# Side-chain swaps in a minibinder against lumazine synthase

Target, 6,7-dimethyl-8-ribityllumazine synthase: MMGKVFEGNLVGTGLKVGIVTARFNEFITSKLLGGAEDALKRHGVEENDIEVAWVPGAFEIPLIAKKMAESGKYDAVLTLGTVIRGSTPHFDYVCNEVAKGVGSLSLTTGIPVIFGVLTTDTIEQAIERAGTKAGNKGYETAVGAIEMANLCKGIS

Starting minibinder: NKYYKKFKKILSEFYKEFPEIELDEDDKEYLENVDPNSDKKIKIAAIYLEFILESIKEHYDLSEKQKEKIEELIEELEELIEEIENQ

This is the structural model for those sequences.
């Protein structure tokens, strides 16, 4: 028999969520955003409590995610984007910079900042992760944010 | 491949009806070079063209005729996707 177990439920009622969305690969990223919004609404987050910021590309995500997380307005921040390996050697550098930048924000701000950026070798792989609402990375990211927001509230 | 022919017809009609909407070169190259012998790859390309059309509908100030046309193309893509999934 272990001691108290903390778990975040998936009830989004009353949560305020910020979303940073990168415009690069916009047709895929827009589907990630749609999936995230659908997940938030299905779990009880009010439309007026969802705020979206668009940034040019994935490299700009950490700055705006930091501003949102530090604002005190949100229970969680989602980061959405699509980075597809191209013919240039920059892919790994961009992916690492974004992941490091986003990954540090939860620790420095004290709220969940969830990494929902697709990083794939091909456009087909990215499309498949944004193709259905049930298999949508944006949807999964939003569900994780609800869980983490509620977990954080339960511990504090 | 009958699915490939349907896809290319829809893509051609998109280019014809919405010439002022310029896809970037990577998107054009992908859509124009779909493997005609892979039903799976044709389905994925159809899904992507549907993503493009839905974004255009949401973000462009379209006339009523353009809205009707884009809905027709989306419906054709959904039918093609369904046909491939049900084989």
């Amino acid at each position: 028999m272990m001691g108290k177990v903390f778990e975040g439920n998936l009830v989004g009622t009353g949560l305020k969520v910020g979303i940073v969305t990168a415009r690069f690969n916009e047709f895929i990223t827009s589907k990630l955003l749609g999936g995230a919004e659908d997940a938030l609404k299905r779990h009880g987050v009010e439309e007026n409590d969802i705020e979206v910021a668009w940034v040019p590309g994935a490299f700009e995500i950490p700055l705006i995610a930091k501003k949102m997380a530090e604002s005190g307005k949100y229970d969680a921040v989602l980061t959405l984007g699509t980075v597809i390996r191209g013919s240039t050697p920059h892919f790994d550098y961009v992916c690492n910079e974004v992941a490091k930048g986003v990954g540090s924000l939860s620790l420095t701000t004290g709220i969940p900042v969830i990494f929902g950026v697709l990083t794939t070798d091909t456009i087909e792989q990215a499309i498949e992760r944004a193709g259905t609402k049930a298999g949508n990375k944006g949807y999964e990211t939003a569900v994780g944010a609800i869980e983490m927001a509620n977990l954080c509230k339960g511990i504090s | 491949n009958k699915y490939y022919k349907k896809f290319k017809k829809i893509l051609s009609e998109f280019y014809k009806e919405f010439p002022e909407i310029e896809l970037d070169e990577d998107d054009k190259e992908y859509l124009e070079n779909v493997d005609p012998n892979s039903d799976k790859k044709i389905k994925i390309a159809a899904i992507y063209l549907e993503f493009i059309l839905e974004s255009i509908k949401e973000h462009y100030d379209l006339s009523e005729k353009q809205k009707e046309k884009i809905e027709e193309l989306i419906e054709e893509l959904e039918e093609l996707i369904e046909e491939i999934e049900n084989q």

The target site was largely helical, with hydrophobic Phe27, Ile28, Ile123 and Ile127 beside charged Lys31, Glu124 and Glu128. The binder faced it mainly with helices 2 and 3. All structures and outcomes here were computed, and none was checked by experiment. Each trial was compared with the working design, the best one up to that point.

## Trial 1: Ile47Met

Ile47, in binder helix 3, lay against target Ile127. On a quick pass, Ile47Met seemed to help predicted binding, and it entered the working design. Methionine kept the same contact; its flexible, unbranched chain may have fitted more comfortably.

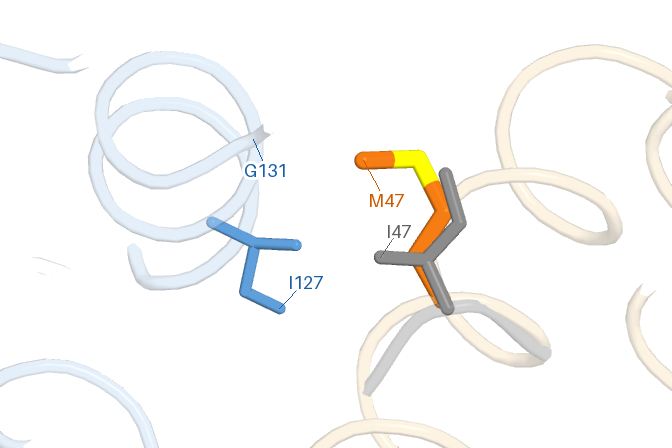
Ile47Met by target Ile127 and Gly131, with the old side chain gray, the new one orange and target residues blue. Dashes in these pictures mark polar contacts in a single prediction; the discussion ignores those that don't recur across predictions.

## Trial 2: Asp27Glu + Ile52Tyr

Binder Asp27, in helix 2, grazed target Phe27, while Ile52 in helix 3 rested on it. The outcome was a large loss of predicted binding. The variant could not be placed reliably. Tyrosine may have crowded the target ring, but the swaps were not separated.

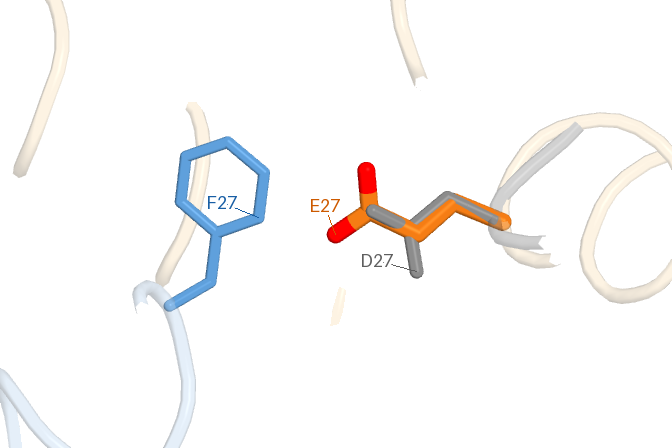
Asp27Glu near target Phe27, overlaid on the earlier pose.

## Trial 3: Ile52Glu + Glu85Ala

Ile52 touched target Phe27; Glu85, in binder helix 4, had no lasting partner on the target. For the complex, this variant strongly reduced predicted affinity. No dependable pose emerged. A carboxylate would suit an aromatic face poorly, though Ala85 could have contributed.

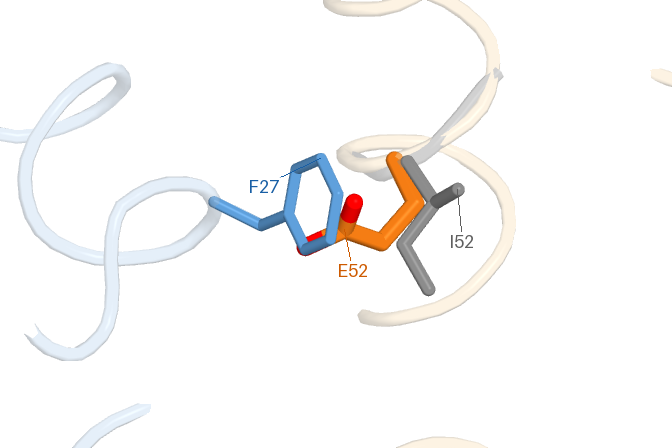
Ile52Glu near target Phe27, overlaid on the earlier pose.

## Trial 4: Tyr30Phe + Met47Asp

Tyr30, in binder helix 2, covered target Ile123, Glu124 and Ile127, and Met47 also met Ile127. The verdict was greatly reduced predicted binding. Both positions lost Ile127, with Asp47 touching target Thr132 instead. Uncovering that hydrophobic residue and bringing a charge nearby was plausibly costly.

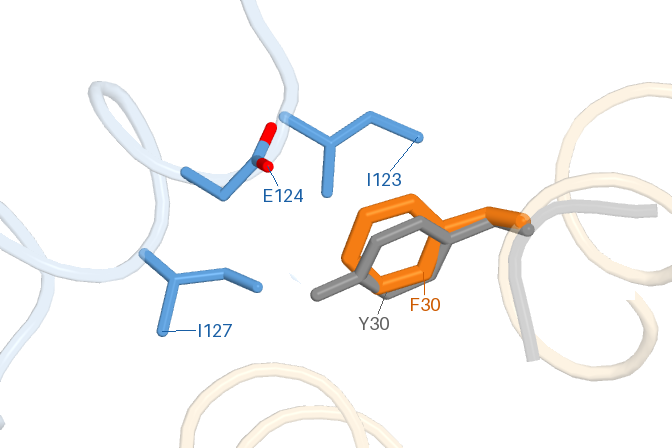
Tyr30Phe beside target Ile123, Glu124 and Ile127.

## Trial 5: Phe51Ile + Glu85Trp

Phe51, in binder helix 3, spanned target Phe27, Lys31, Ile127 and Ala130; Glu85 made no consistent contact. The pair made predicted binding much weaker. The pose became uncertain. Isoleucine may have been too small to bridge these residues, although Trp85 was not tested alone.

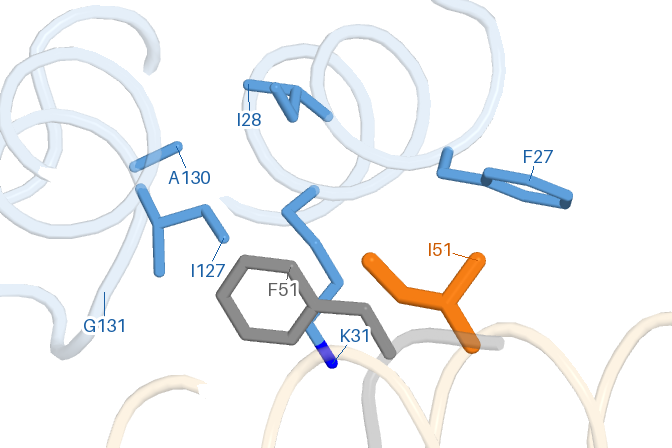
Phe51Ile among target Phe27, Lys31, Ile127 and Ala130.

## Trial 6: Phe51Trp

Here the same bridging phenylalanine was swapped alone. At first look, Phe51Trp seemed neutral for predicted binding, and it was not adopted. Tryptophan gained target Ile28 and Gly131 but left Phe27. Binder Asp26 reached target Ser87, while Met47 lost Ile127. Gains and losses may have cancelled.

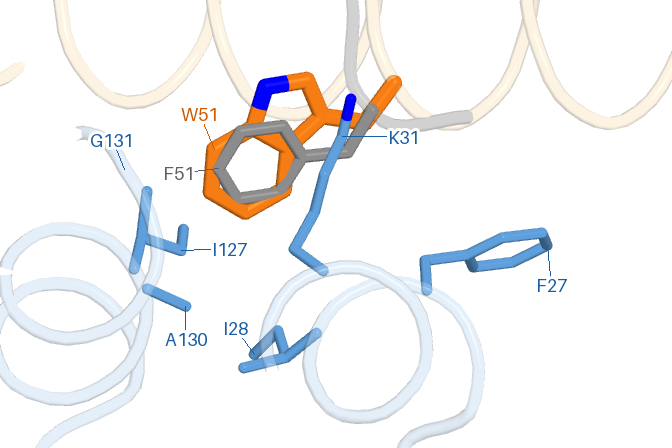
Phe51Trp among target Ile28, Lys31, Ile127 and Gly131.

## Trial 7: Leu23Ala + Phe51Tyr

Leu23, in a binder loop, shared target Phe27 with Phe51. The result was a steep drop in predicted binding. No trustworthy placement was found. Alanine may have left a gap, or the tyrosine hydroxyl may have lacked a partner in mostly nonpolar surroundings.

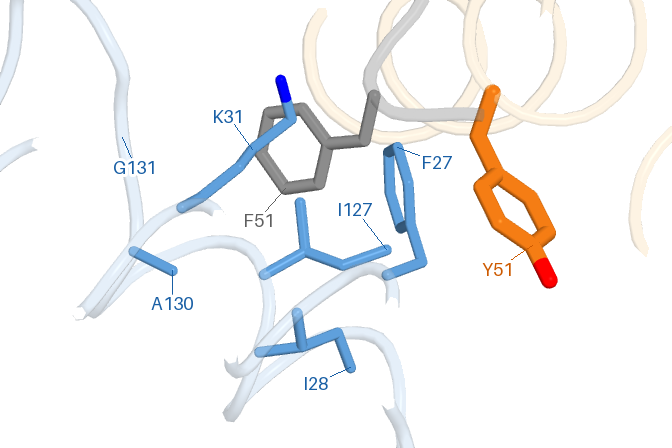
Phe51Tyr among target Phe27, Lys31, Ile127 and Ala130.

## Trial 8: Ile52Leu

Ile52 sat against target Phe27. Ile52Leu was a strongly affinity-reducing change in the modelled complex. The binder had no reliable pose. Leucine matches isoleucine in size and hydrophobicity but branches farther out, suggesting that exact shape mattered here.

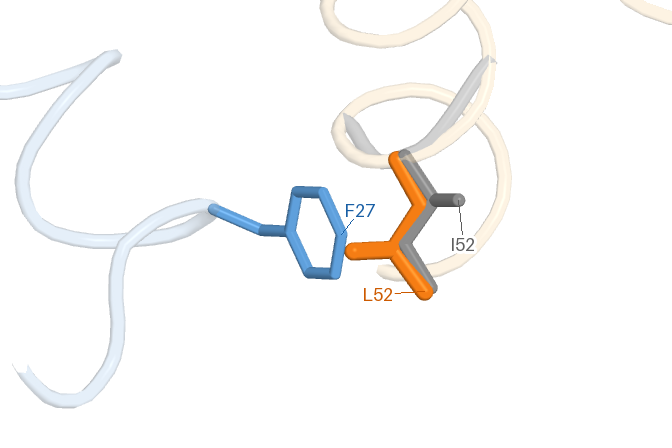
Ile52Leu near target Phe27, overlaid on the earlier pose.

## Trial 9: Ile44Leu + Phe51Trp

Ile44, in binder helix 3, contacted target Glu124, Ile127 and Glu128, and Phe51 still bridged Phe27 and Ile127. The verdict was improved predicted binding, and both swaps joined Met47 in the working design. Leu44 kept the same partners, while Trp51 again traded target Phe27 for Ile28 and Gly131. Since Trp51 alone had been neutral, the gain probably involved Leu44, by itself or in combination.

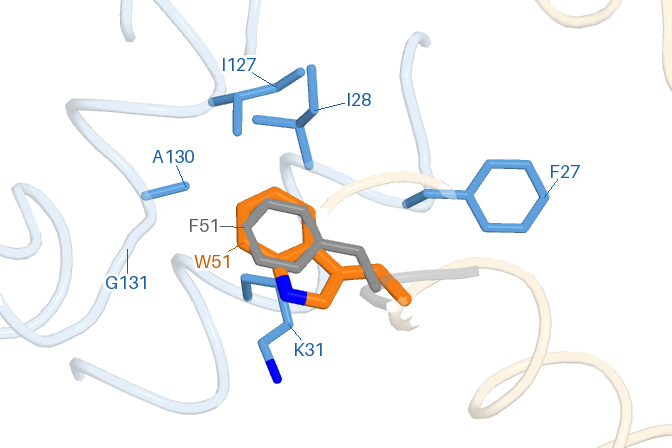
Phe51Trp beside target Phe27, Ile28, Ile127 and Gly131.

## Trial 10: Met47Pro + Ile52Val

Met47 touched target Ile127, and Ile52 touched target Phe27. These swaps made predicted binding far weaker. Val52 held its contact, but Pro47 came away and the binder shifted. Binder Asp24 and Asp26 gained hydrogen bonds to target Asn25, while binder Lys40 lost its salt bridge to target Glu128. Proline may have distorted helix 3, though the smaller valine could also have mattered.

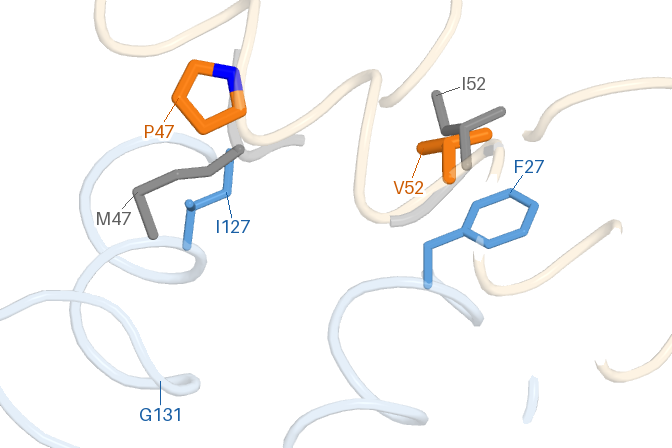
Met47Pro and Ile52Val with target Phe27, Ile127 and Gly131.

## Trial 11: Leu44Arg + Glu54Pro

Leu44 lay across target Glu124, Ile127 and Glu128; Glu54, also in helix 3, formed a salt bridge with target Lys31. The pair seemed to hurt predicted binding badly. Arg44 only brushed Glu124, the salt bridge vanished, and the pose moved, pulling binder Tyr30 off target Ile127 and Tyr48 off target Phe27. Lost hydrophobic contact and a proline-disturbed helix were both plausible causes.

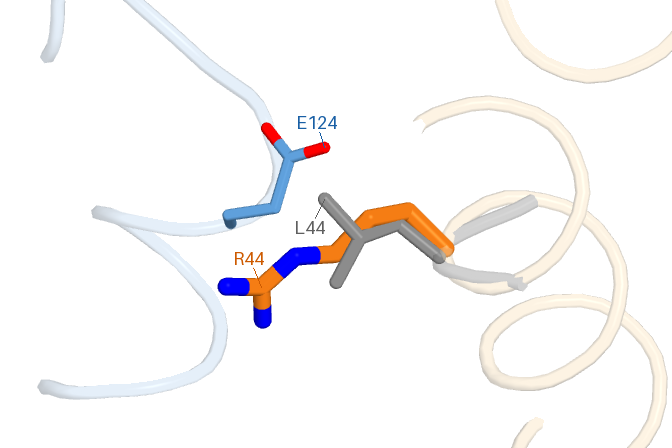
Leu44Arg near target Glu124, with the old binder overlaid on the new pose.

## Trial 12: Tyr30Arg + Ser55Asp

Tyr30 covered target Ile123, Glu124 and Ile127, while Ser55 in binder helix 3 met target Phe27. The outcome was a large loss of computed binding. No convincing pose remained. Both swaps put charge beside hydrophobic residues, and either might have been responsible.

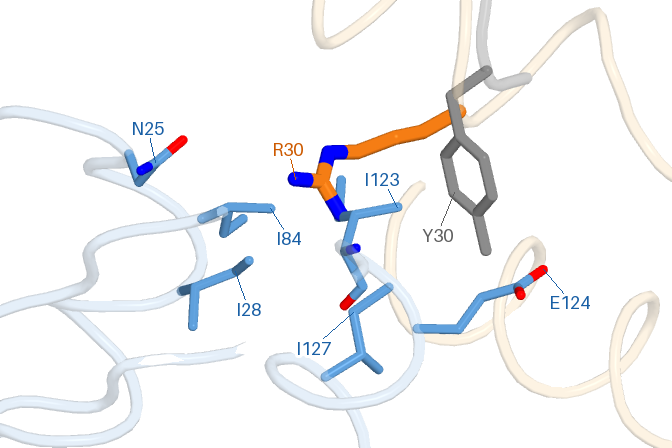
Tyr30Arg near target Ile123, Glu124 and Ile127, overlaid on the earlier pose.

## Trial 13: Asp27Ser + Tyr48Met

Binder Asp27 skimmed target Phe27, and Tyr48 in helix 3 reached across target Phe27, Ile28, Ile123 and Ile127. This variant sharply lowered the predicted affinity of the complex. Ser27 remained marginal, and Met48 lost Ile123. A narrow chain probably covered this patch less well than a ring, although Ser27 could not be excluded as a cause.

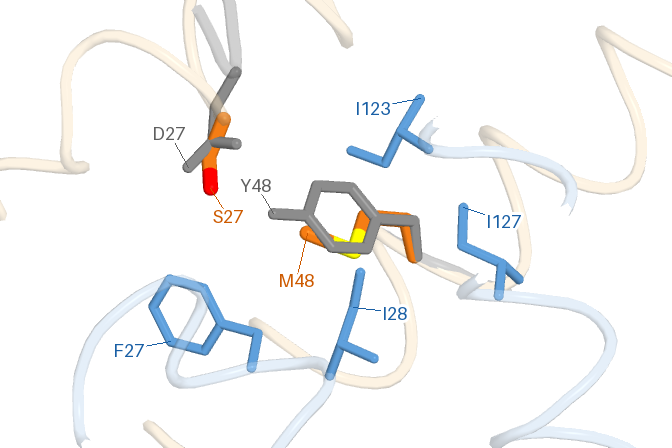
Asp27Ser and Tyr48Met with target Phe27, Ile28, Ile123 and Ile127.

## Trial 14: Leu44Pro

Leu44 rested on target Glu124, Ile127 and Glu128. The verdict on Leu44Pro was much reduced predicted binding. Proline retained only Glu124. Binder Lys41 gained a salt bridge to that residue, while Lys40 lost its own to target Glu128. Proline's short reach and poor fit in helices probably explained the drop.

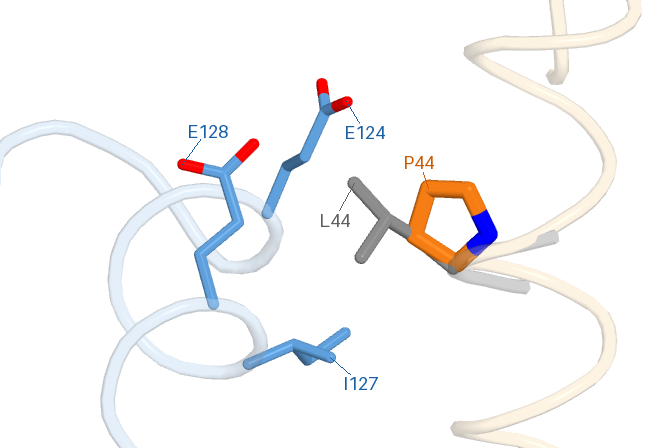
Leu44Pro beside target Glu124, Ile127 and Glu128.

## Trial 15: Tyr30Phe + Leu44Phe

Tyr30 and Leu44 shared target Glu124 and Ile127, and also touched Ile123 and Glu128 respectively. The swaps made modelled binding much weaker. Both phenylalanines kept all those partners, so the contacts did not explain the result. The missing hydroxyl at 30 or extra bulk at 44 might have mattered.

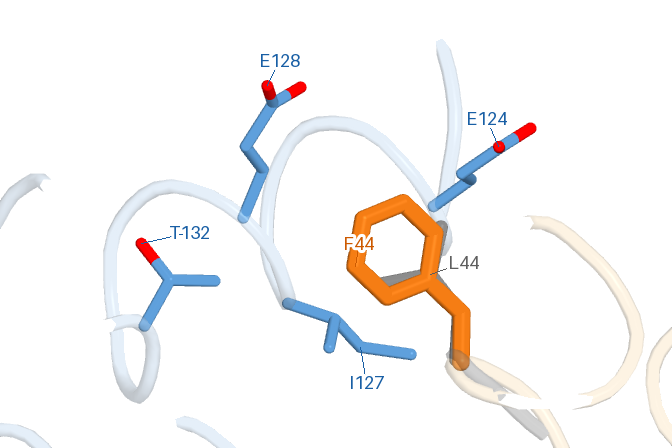
Leu44Phe beside target Glu124, Ile127, Glu128 and Thr132.

## Trial 16: Lys41Glu

Lys41, in binder helix 3, made only glancing contact with target Glu124. On a quick pass, Lys41Glu seemed to hurt predicted binding. The new carboxylate sat close to Glu124, so repulsion between like charges was the likely reason.

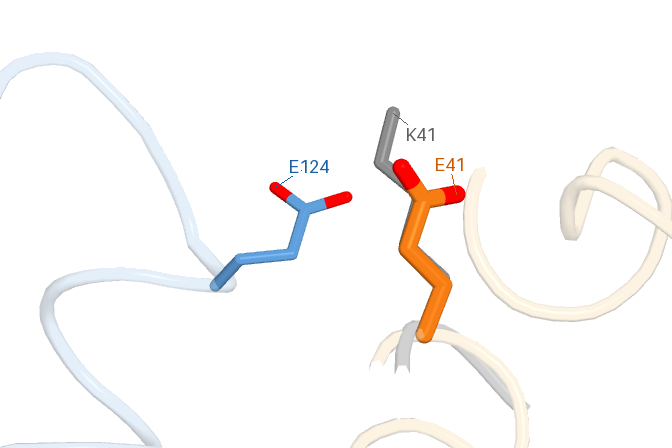
Lys41Glu near target Glu124.

## Trial 17: Asp26Ile + Ser55Phe

Asp26, in binder helix 2, had no persistent target contact, and Ser55 touched target Phe27. The outcome was a gain in predicted binding, and both swaps entered the working design. Ile26 reached target Ile84 and Ile123, while Phe55 spread over target Glu26, Phe27 and Ser30. Binder Leu23 and Asp27 also settled against target Phe27, though Lys40 lost its salt bridge and Trp51 lost target Ile28. Wider hydrophobic coverage probably outweighed those losses, but neither swap was isolated.

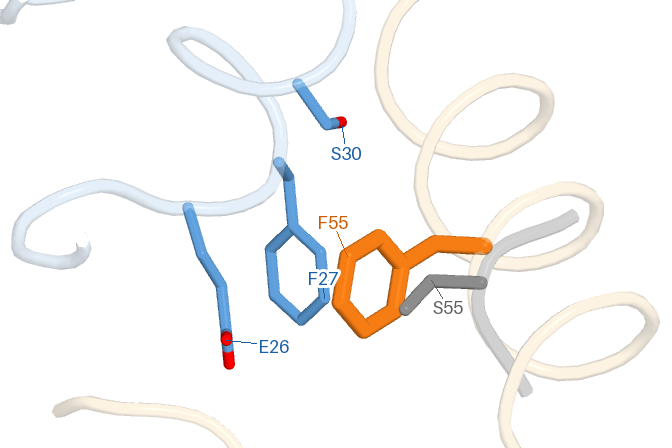
Ser55Phe beside target Glu26, Phe27 and Ser30.

## Trial 18: Tyr30Lys + Lys40Ala

Tyr30 lay over target Ile123, Glu124 and Ile127; Lys40, in binder helix 3, now only grazed target Glu128. The variant was strongly affinity-reducing in the prediction. Its placement was unreliable. Lysine probably could not replace the ring's broad surface, and removing a positive charge near Glu128 may have added to the cost.

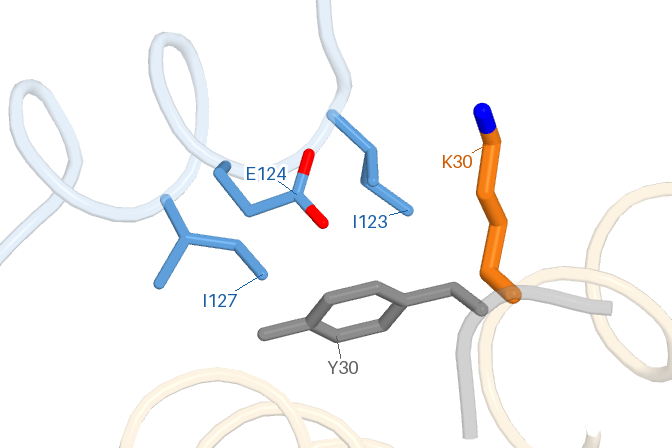
Tyr30Lys near target Ile123, Glu124 and Ile127.

## The final design

The best design came from trial 17 and carried Asp26Ile + Ile44Leu + Ile47Met + Phe51Trp + Ser55Phe. Its predicted binding was far better than that of the start, and its interface was modelled with confidence.

Final sequence: NKYYKKFKKILSEFYKEFPEIELDEIDKEYLENVDPNSDKKIKLAAMYLEWILEFIKEHYDLSEKQKEKIEELIEELEELIEEIENQ

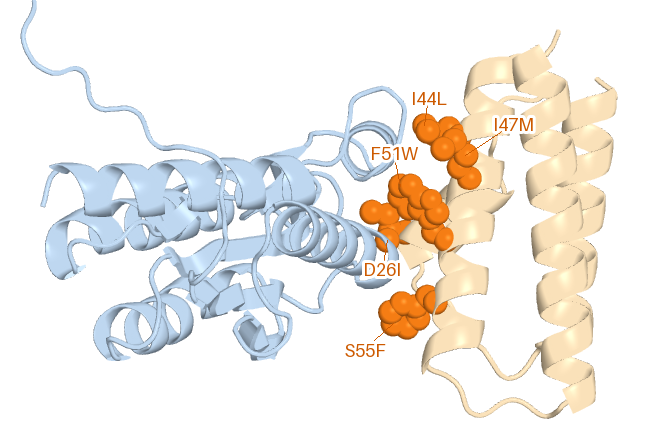
The final complex, with the target pale blue, the binder pale orange and side chains that differ from the start as orange spheres.

## What the predictions favored

The predictions favored broad, well-fitted hydrophobic cover of target Phe27, Ile123 and Ile127. Binder Tyr30, Tyr48 and Trp51 supplied large rings, with phenylalanine also serving at 51. Leu44 lay against target Ile127, Leu23 and Ile52 met target Phe27, and Ile26 with Phe55 widened the patch. Methionine was preferred at 47, although it was not among the final contacts. At the rim, binder Glu54 paired with target Lys31, and lysine suited position 41 better than glutamate.

The predictions disfavored proline in helix 3, an acid next to target Glu124, and variants that brought charge into the hydrophobic patch. Every variant replacing Tyr30 or Ile52 fared much worse, though only Ile52Leu was tested alone. That swap suggested that matching hydrophobicity was not enough at this site without matching shape.